Target, a bacterial cyclophilin-like domain-containing protein (possibly a single domain of it): MLAAAAAVALATSGAATQSANAAPDSSADSPSRKLSGKKIEVHVGTKSFVVDLYDNPTADDLLQRLPLTLKSTNYPGYDEKIIRLEQPLSMQGAPPGDDPRIPEVGYYHPGQWIALYYGHIGYWQGKVPLGRIHASVSDIGAIPEDAPVRIVGLSTVRQQ

Starting design, a 66-residue minibinder: MLTEEERRLLDAFVKAVARFDGEGFWEKFELVKQMSPEARAEFYRFARERFREARREARRRRLRQQ

The two are predicted to dock like this:
């Protein structure tokens, strides 16, 4: 964990100092990124992307609102596709912010949007990770302006 | 390069983010789409710089509070 892990380096004894090593890949150890076992599918035009949802209240709130019909919008200057929500998601238990992984799905509370990340974004207060997306960065980056978006749950398909 | 009205829109746009005002953000985002392509590009250049400075200041505040 690059930004917040500086305090972790103070845990100084034994092998623990190595486990706090500028943090192993911070993406692998984030508590908000523990997989829930639940999946959703994001349909954009003729393409679909499976997303493994994380186990956090914000991702759970999204799941409970599905299905959703929305629209993808380019955000000039940032490597993310933004998808406006009509209502904000729960911020219960959310960290102060997040540094998105690539590729990934996240939520940005100040903008009230879901984002599909396809390039470096950096740390932003009010971001929450939502899920690991099974898409290449080029597929995400190729989503056109105003593409229609449909988001649906997949747990019923997997639950037999 | 931005007109006075466009600078006021920029200030409101940046403020909507800082205030966690998602509805206000999108209202202003739609107004920006009505600008000429050249003005829109300049608008987003200035917006990115404003957001960069805000993020640096927020990071400095967090470090001071530790």
């Amino acid at each position: 964990m690059l930004a917040a892990a500086a305090a972790v380096a103070l845990a100084t004894s034994g092998a623990a100092t190595q486990s706090a090593n500028a943090a192993p890949d911070s993406s692998a150890d984030s508590p908000s990124r523990k997989l829930s076992g639940k999946k959703i599918e994001v349909h954009v035009g003729t393409k679909s992307f499976v997303v493994d949802l994380y186990d956090n209240p914000t991702a759970d709130d999204l799941l409970q609102r599905l299905p959703l019909t929305l629209k993808s919008t380019n955000y000039p200057g940032y490597d993310e596709k933004i998808i406006r929500l009509e209502q904000p998601l729960s911020m219960q238990g959310a960290p102060p912010g997040d540094d998105p992984r690539i590729p990934e799905v996240g939520y940005y509370h100040p903008g009230q949007w879901i984002a599909l990340y396809y390039g470096h974004i950096g740390y932003w207060q009010g971001k929450v990770p939502l899920g690991r997306i099974h898409a290449s960065v080029s597929d995400i980056g190729a989503i056109p302006e105003d593409a229609p978006v449909r988001i649906v749950g997949l747990s019923t398909v997997r639950q037999q | 390069m931005l007109t006075e009205e466009e600078r006021r829109l920029l200030d409101a746009f940046v403020k909507a983010v800082a205030r966690f005002d998602g509805e206000g953000f999108w209202e202003k985002f739609e107004l920006v789409k009505q600008m000429s392509p050249e003005a829109r590009a300049e608008f987003y250049r200035f917006a990115r710089e404003r957001f960069r400075e805000a993020r640096r200041e927020a990071r400095r505040r967090r470090l001071r509070q530790q």

The site on the target comprised strand residues T73, N74, I82, R84, Y108, Q112, W113 and D146, a short helical stretch from H109 to G111, and loops bearing Y75 to Y78, I121 to Q125, and E145. The starting binder met it with helices 2 and 3 and the loop preceding helix 2. All structures and effects on binding described here came from computation, and none from measurement. Each round edited the incumbent, the best design up to that point, and was judged against it.

In round 1, W26E ranked far worse than the starting design. The binder's W26, in helix 2, had lain against target I82, R84 and W113 and hydrogen-bonded to the backbone of G111. With glutamate, no reliable pose was predicted. A small, charged side chain probably could not replace the broad indole surface, even with the target's R84 nearby.

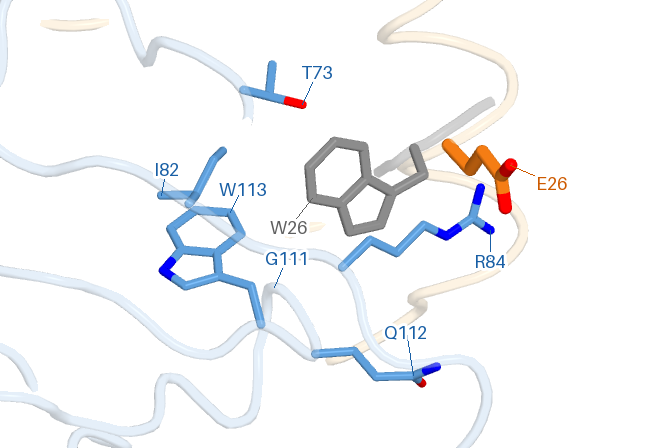
W26E laid onto the earlier pose near target I82, R84, G111 and W113, with the old side chain in gray, the new one in orange and target residues in blue. Only one of the repeated predictions is pictured each time, with dashes for its possible hydrogen bonds; some don't hold up in repeat predictions, and the text doesn't count them.

Round 2 tested F13Y, which ranked better. Both phenylalanine and tyrosine at this helix 1 position only grazed target Y75. Elsewhere, binder V17 gained contact with target Y108, and binder W26 with target T73. The added hydroxyl had no evident partner, so the benefit may have come indirectly, through closer seating of other residues. The F13Y design became the incumbent.

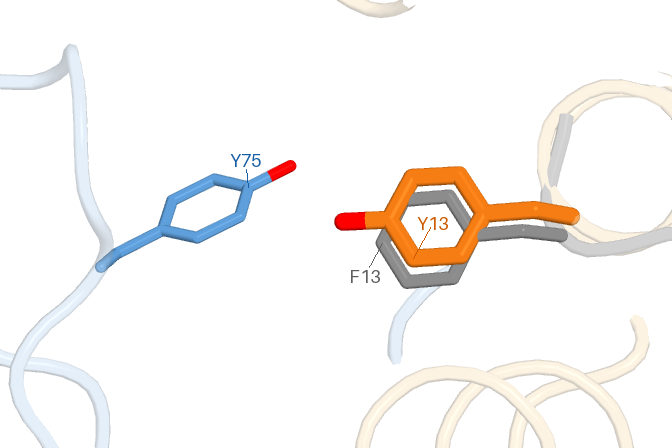
F13Y beside target Y75.

F20H ranked worse in round 3. In the binder's loop, F20 had rested on target H109 and P110. Histidine kept P110, reached W124 and formed a hydrogen bond to Y108, but the binder adopted a different pose. The smaller, more polar ring apparently suited this patch less well despite its new bond.

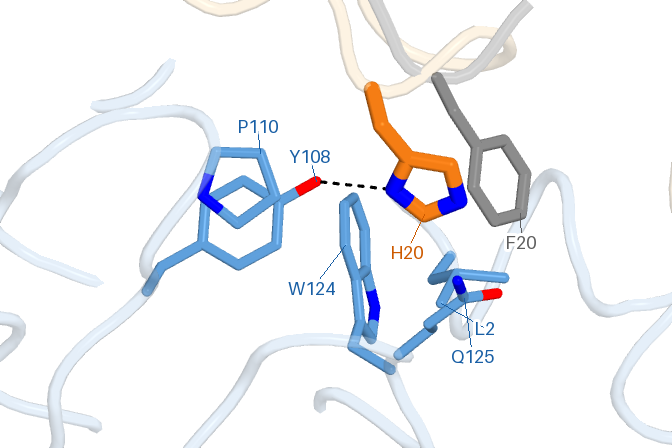
F20H near target Y108, P110, W124 and Q125, with the old binder laid onto the new pose.

In round 4, A18M produced a design that ranked much worse. Neither residue at this helix 1 position touched the target consistently. The pose nevertheless shifted: binder F20 lost target H109, binder W26 lost target T73, and binder K33 came close to the like-charged target K71. The larger side chain may have disturbed the binder's own packing.

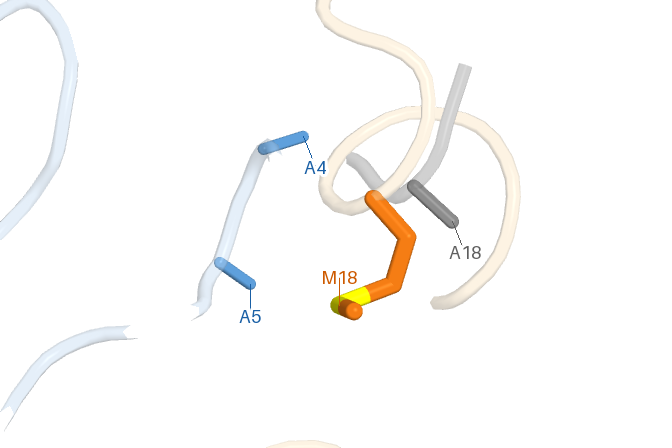
A18M near target A4 and A5, with the old binder laid onto the new pose.

Round 5, W26F, ranked far below the incumbent. The tryptophan had contacted target T73, I82, R84 and W113, and the phenylalanine variant could not be placed with confidence. Phenylalanine is aromatic but smaller, and lacks the indole NH that could donate a hydrogen bond to the backbone of target G111. Aromatic character alone seemed insufficient.

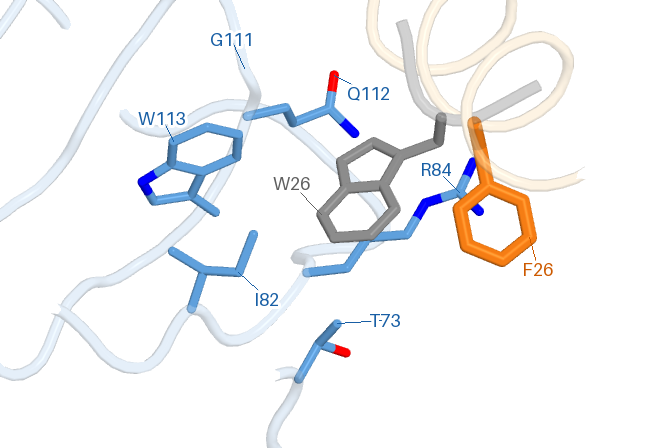
W26F laid onto the earlier pose among target T73, I82, R84, G111 and W113.

With V17A in round 6, the design ranked far worse. The valine in helix 1 had leaned on target Y108, whereas alanine gave no dependable pose. Trimming the side chain to a methyl group presumably removed nonpolar surface needed against that ring.

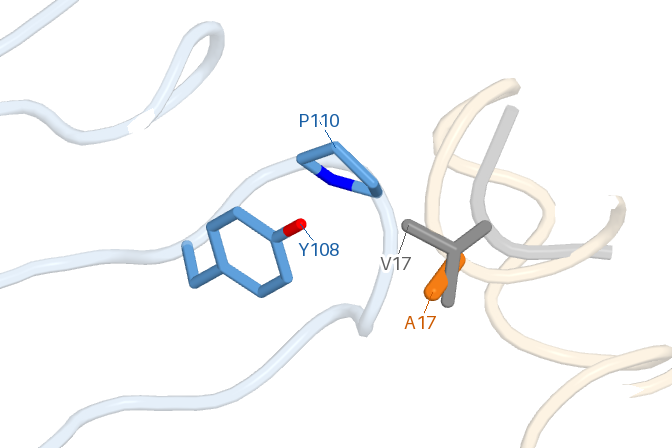
V17A laid onto the earlier pose beside target Y108 and P110.

Round 7 introduced F20L and ranked much worse. Where phenylalanine had covered target H109 and P110, leucine left the binding mode uncertain. Flat aromatic rings stack well on proline and histidine, and a branched aliphatic side chain may have been a poor substitute despite being hydrophobic.

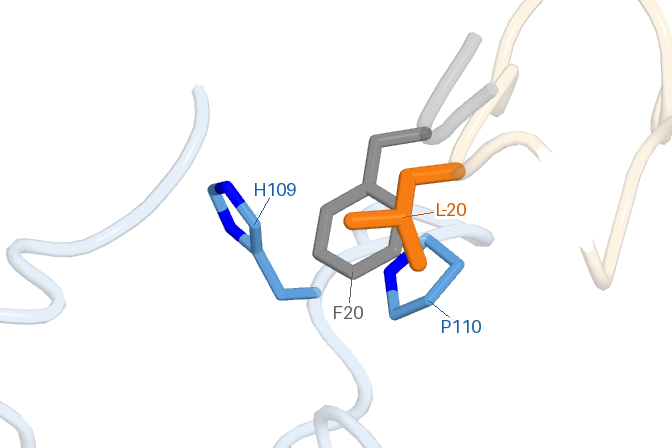
F20L beside target H109 and P110.

R62F, in round 8, ranked worse by a wide margin. The arginine, near the end of helix 3, had only brushed target Q125, and phenylalanine made no stable contact. Binder F20 gained target Q125 and binder G22 formed a backbone hydrogen bond with target P110, but binder V17 lost target Y108. These changes did not clearly account for so large a drop.

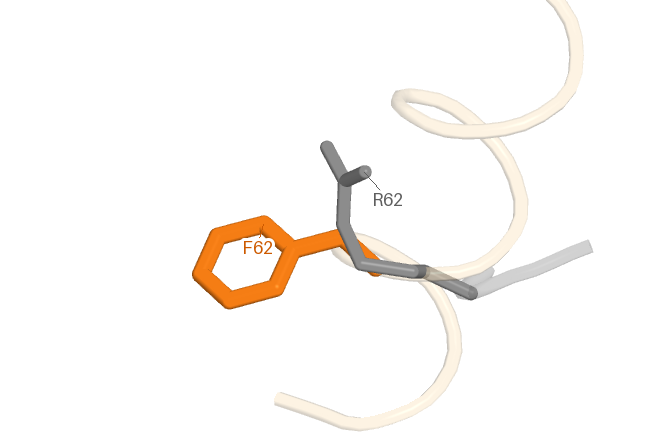
R62F with the old binder laid onto the new pose, and no target residue close enough to draw.

In round 9, D21L ranked far worse. This loop aspartate had made only marginal contact with target P110, yet the leucine variant had no reliable pose. Aspartate just ahead of a helix often caps it, so D21 may have served mainly to organize the binder between F20 and helix 2.

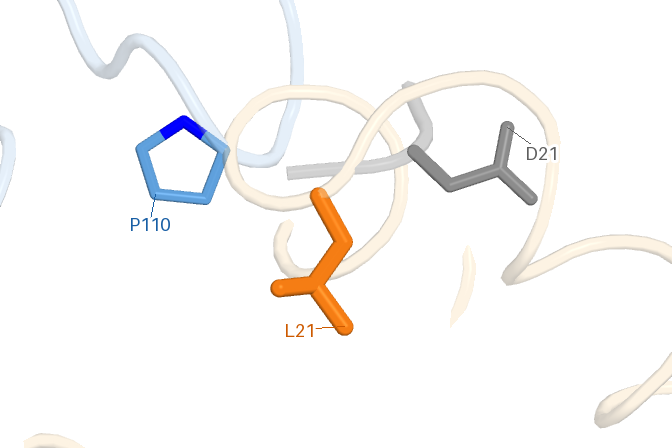
D21L laid onto the earlier pose beside target P110.

D21N followed in round 10 and also ranked much worse. Asparagine retains roughly the size and shape of aspartate, but the pose again became uncertain. The light touch on target P110 explained little. Taken with D21L, the result suggested a need for the carboxylate itself, perhaps for its charge at the start of helix 2.

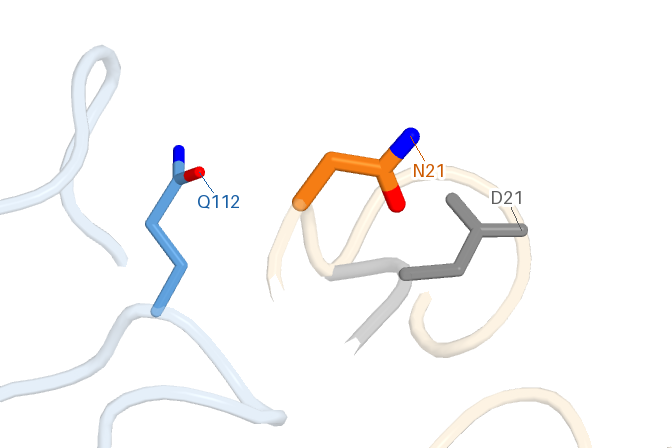
D21N near target Q112.

For F25R in round 11, the design ranked far beneath the incumbent. F25, in helix 2, had nestled against target Y75 and W113, and no trustworthy pose emerged with arginine. Although arginine can stack on aromatic rings, burying its charge in this largely nonpolar spot was probably costly.

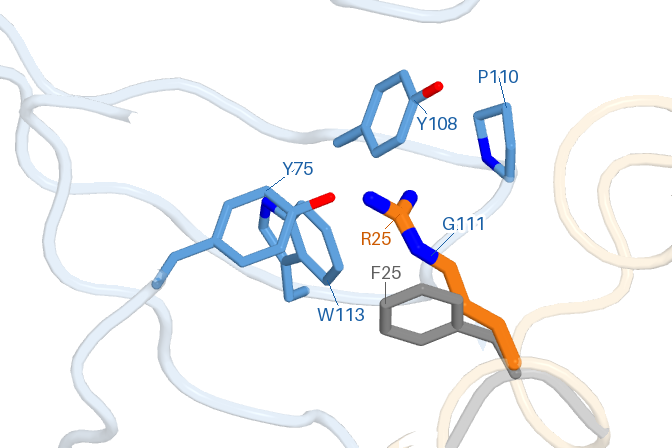
F25R laid onto the earlier pose near target Y75, Y108, P110 and W113.

Round 12 made the edit R55G, which ranked far worse. From helix 3, the arginine had hydrogen-bonded to the backbone of target Y123 and lain along W124. The glycine variant could not be positioned confidently. Glycine has no side chain for either interaction and also tends to destabilize helices, so both effects may have contributed.

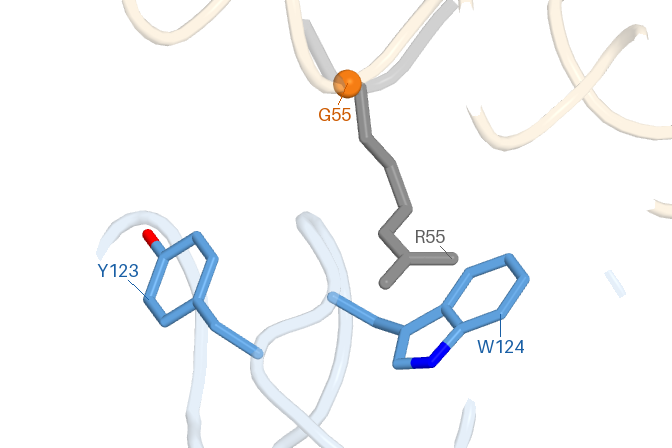
R55G laid onto the earlier pose beside target Y123 and W124.

E23F ranked much worse in round 13. Glutamate and phenylalanine at this helix 2 position each sat at the fringe of target R84, and the edit cost binder V17 its contact with target Y108. Losing a negative charge near the arginine may have mattered, though the contacts offered no clear explanation.

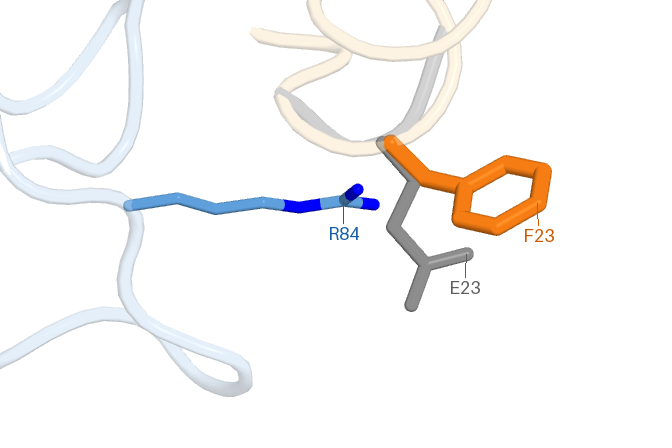
E23F beside target R84, with the old binder laid onto the new pose.

In round 14, F20I left the design ranking far worse. Isoleucine held neither target H109 nor P110 and found no lasting replacement. Binder F25 also lost target Y75, and binder W26 lost target T73. Both aliphatic substitutions at position 20 had thus cost more than histidine, consistent with a preference for a flat ring.

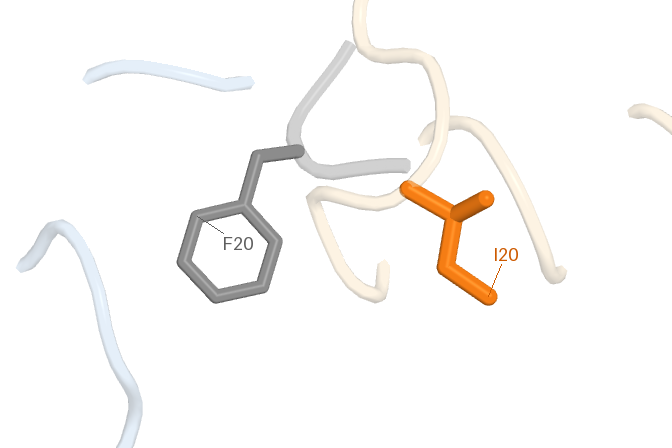
F20I with the old binder laid onto the new pose, and no target residue within drawing range.

Round 15, W26Y, ranked much worse. Tyrosine preserved the contacts with target R84 and W113 and a hydrogen bond to the G111 backbone, but lost T73 and I82 in an altered pose. A hydrogen-bond donor on a single ring was therefore not enough, and the size and geometry of the indole appeared to matter.

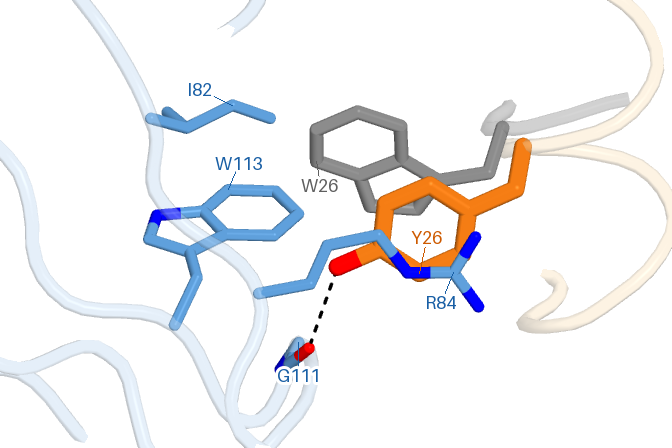
W26Y near target I82, R84, G111 and W113, with the old binder laid onto the new pose.

With R62L in round 16, the design ranked worse. The faint contact with target Q125 disappeared and, as with R62F, binder V17 came away from target Y108. This peripheral position seemed to favor arginine over hydrophobic residues, although the contacts did not show how it influenced helix 1.

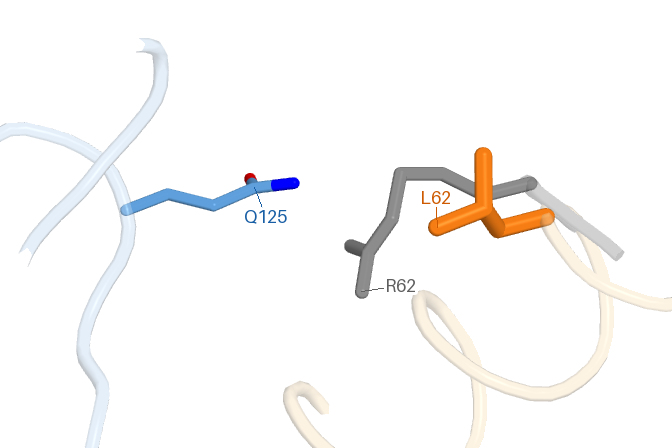
R62L near target Q125.

In round 17, V17L ranked better. Valine had reached only target Y108, while leucine extended to P110 and W113 as well. Binder K33 gained a salt bridge with target D146, and binder F25 lost target Y75. Together with V17A, this suggested that the longer nonpolar side chain filled the space among the target's rings more completely. The design carrying F13Y+V17L became the incumbent.

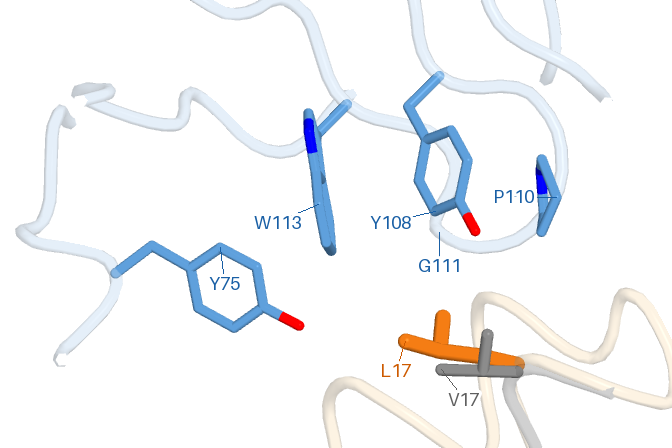
V17L among target Y75, Y108, P110 and W113, with the old binder laid onto the new pose.

Round 18 applied W26F to the new incumbent, and it ranked far worse. Without the tryptophan's packing on target T73, I82, R84 and W113 and its bond to G111, the pose was once more unreliable. The wider reach of binder L17 apparently could not compensate.

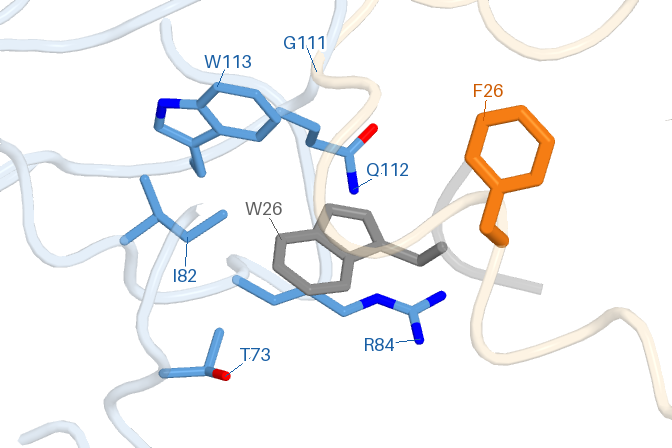
W26F laid onto the earlier pose near target T73, I82, R84, G111 and W113.

F29H, in round 19, ranked much worse. The helix 2 phenylalanine had rested on target T73, and histidine kept that contact and added a hydrogen bond to it. Binder Y13 gained target P76, binder F25 regained target Y75, and binder E23 formed a salt bridge with target R84. However, binder L17, F20 and R48 lost target P110, H109 and Y78, respectively. The new interactions seemingly did not repay the lost packing.

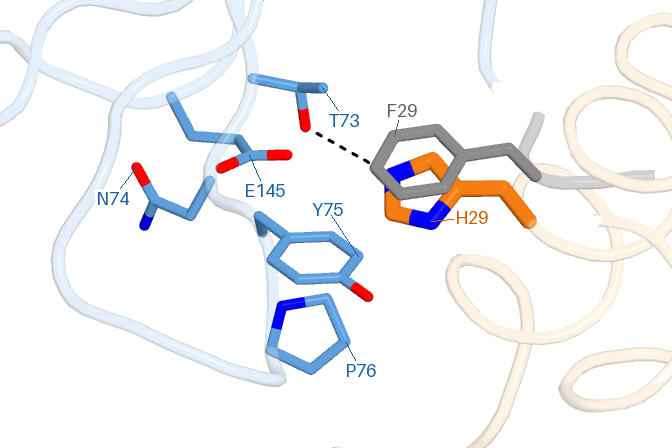
F29H near target T73, N74, Y75, P76 and E145.

The best design overall was that of round 17, which carried F13Y+V17L, ranked far better than the start and had a confidently predicted interface.

Final design: MLTEEERRLLDAYVKALARFDGEGFWEKFELVKQMSPEARAEFYRFARERFREARREARRRRLRQQ

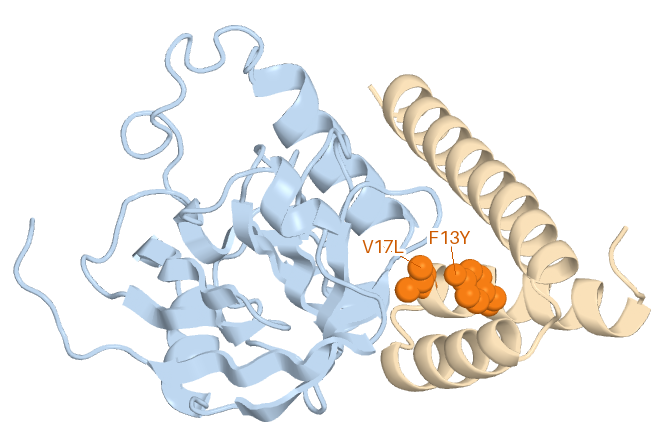
The final complex, with the target in pale blue, the binder in pale orange and the side chains that differ from the start as orange spheres.

The predictions favored a binder that covered the target's surface around P110 and W113 with closely fitted nonpolar side chains. They called for tryptophan at binder position 26, spanning target T73, I82, R84 and W113 and bonding to the G111 backbone, and for leucine at 17, against target Y108, P110 and W113. Phenylalanine was preferred at 20, 25 and 29, facing target H109 and P110, W113, and T73, respectively. Arginine at 55 appeared to secure helix 3 on target Y123 and W124, and tyrosine at 13 seemed to help indirectly.

The final model also paired binder G22 with the backbone of target P110, binder K33 with target E145 and D146, binder Y44 with target P76, binder R48 with target G77 and Y78, and binder F51 with target W124, though none of these positions was edited.

The predictions disfavored shrinking the side chains at binder positions 17, 26 and 55, and replacing the interface phenylalanines with polar, charged or aliphatic residues, even when a new hydrogen bond formed. They also favored retaining binder A18, D21, E23 and R62, where little or no contact with the target did not make a position safe to change.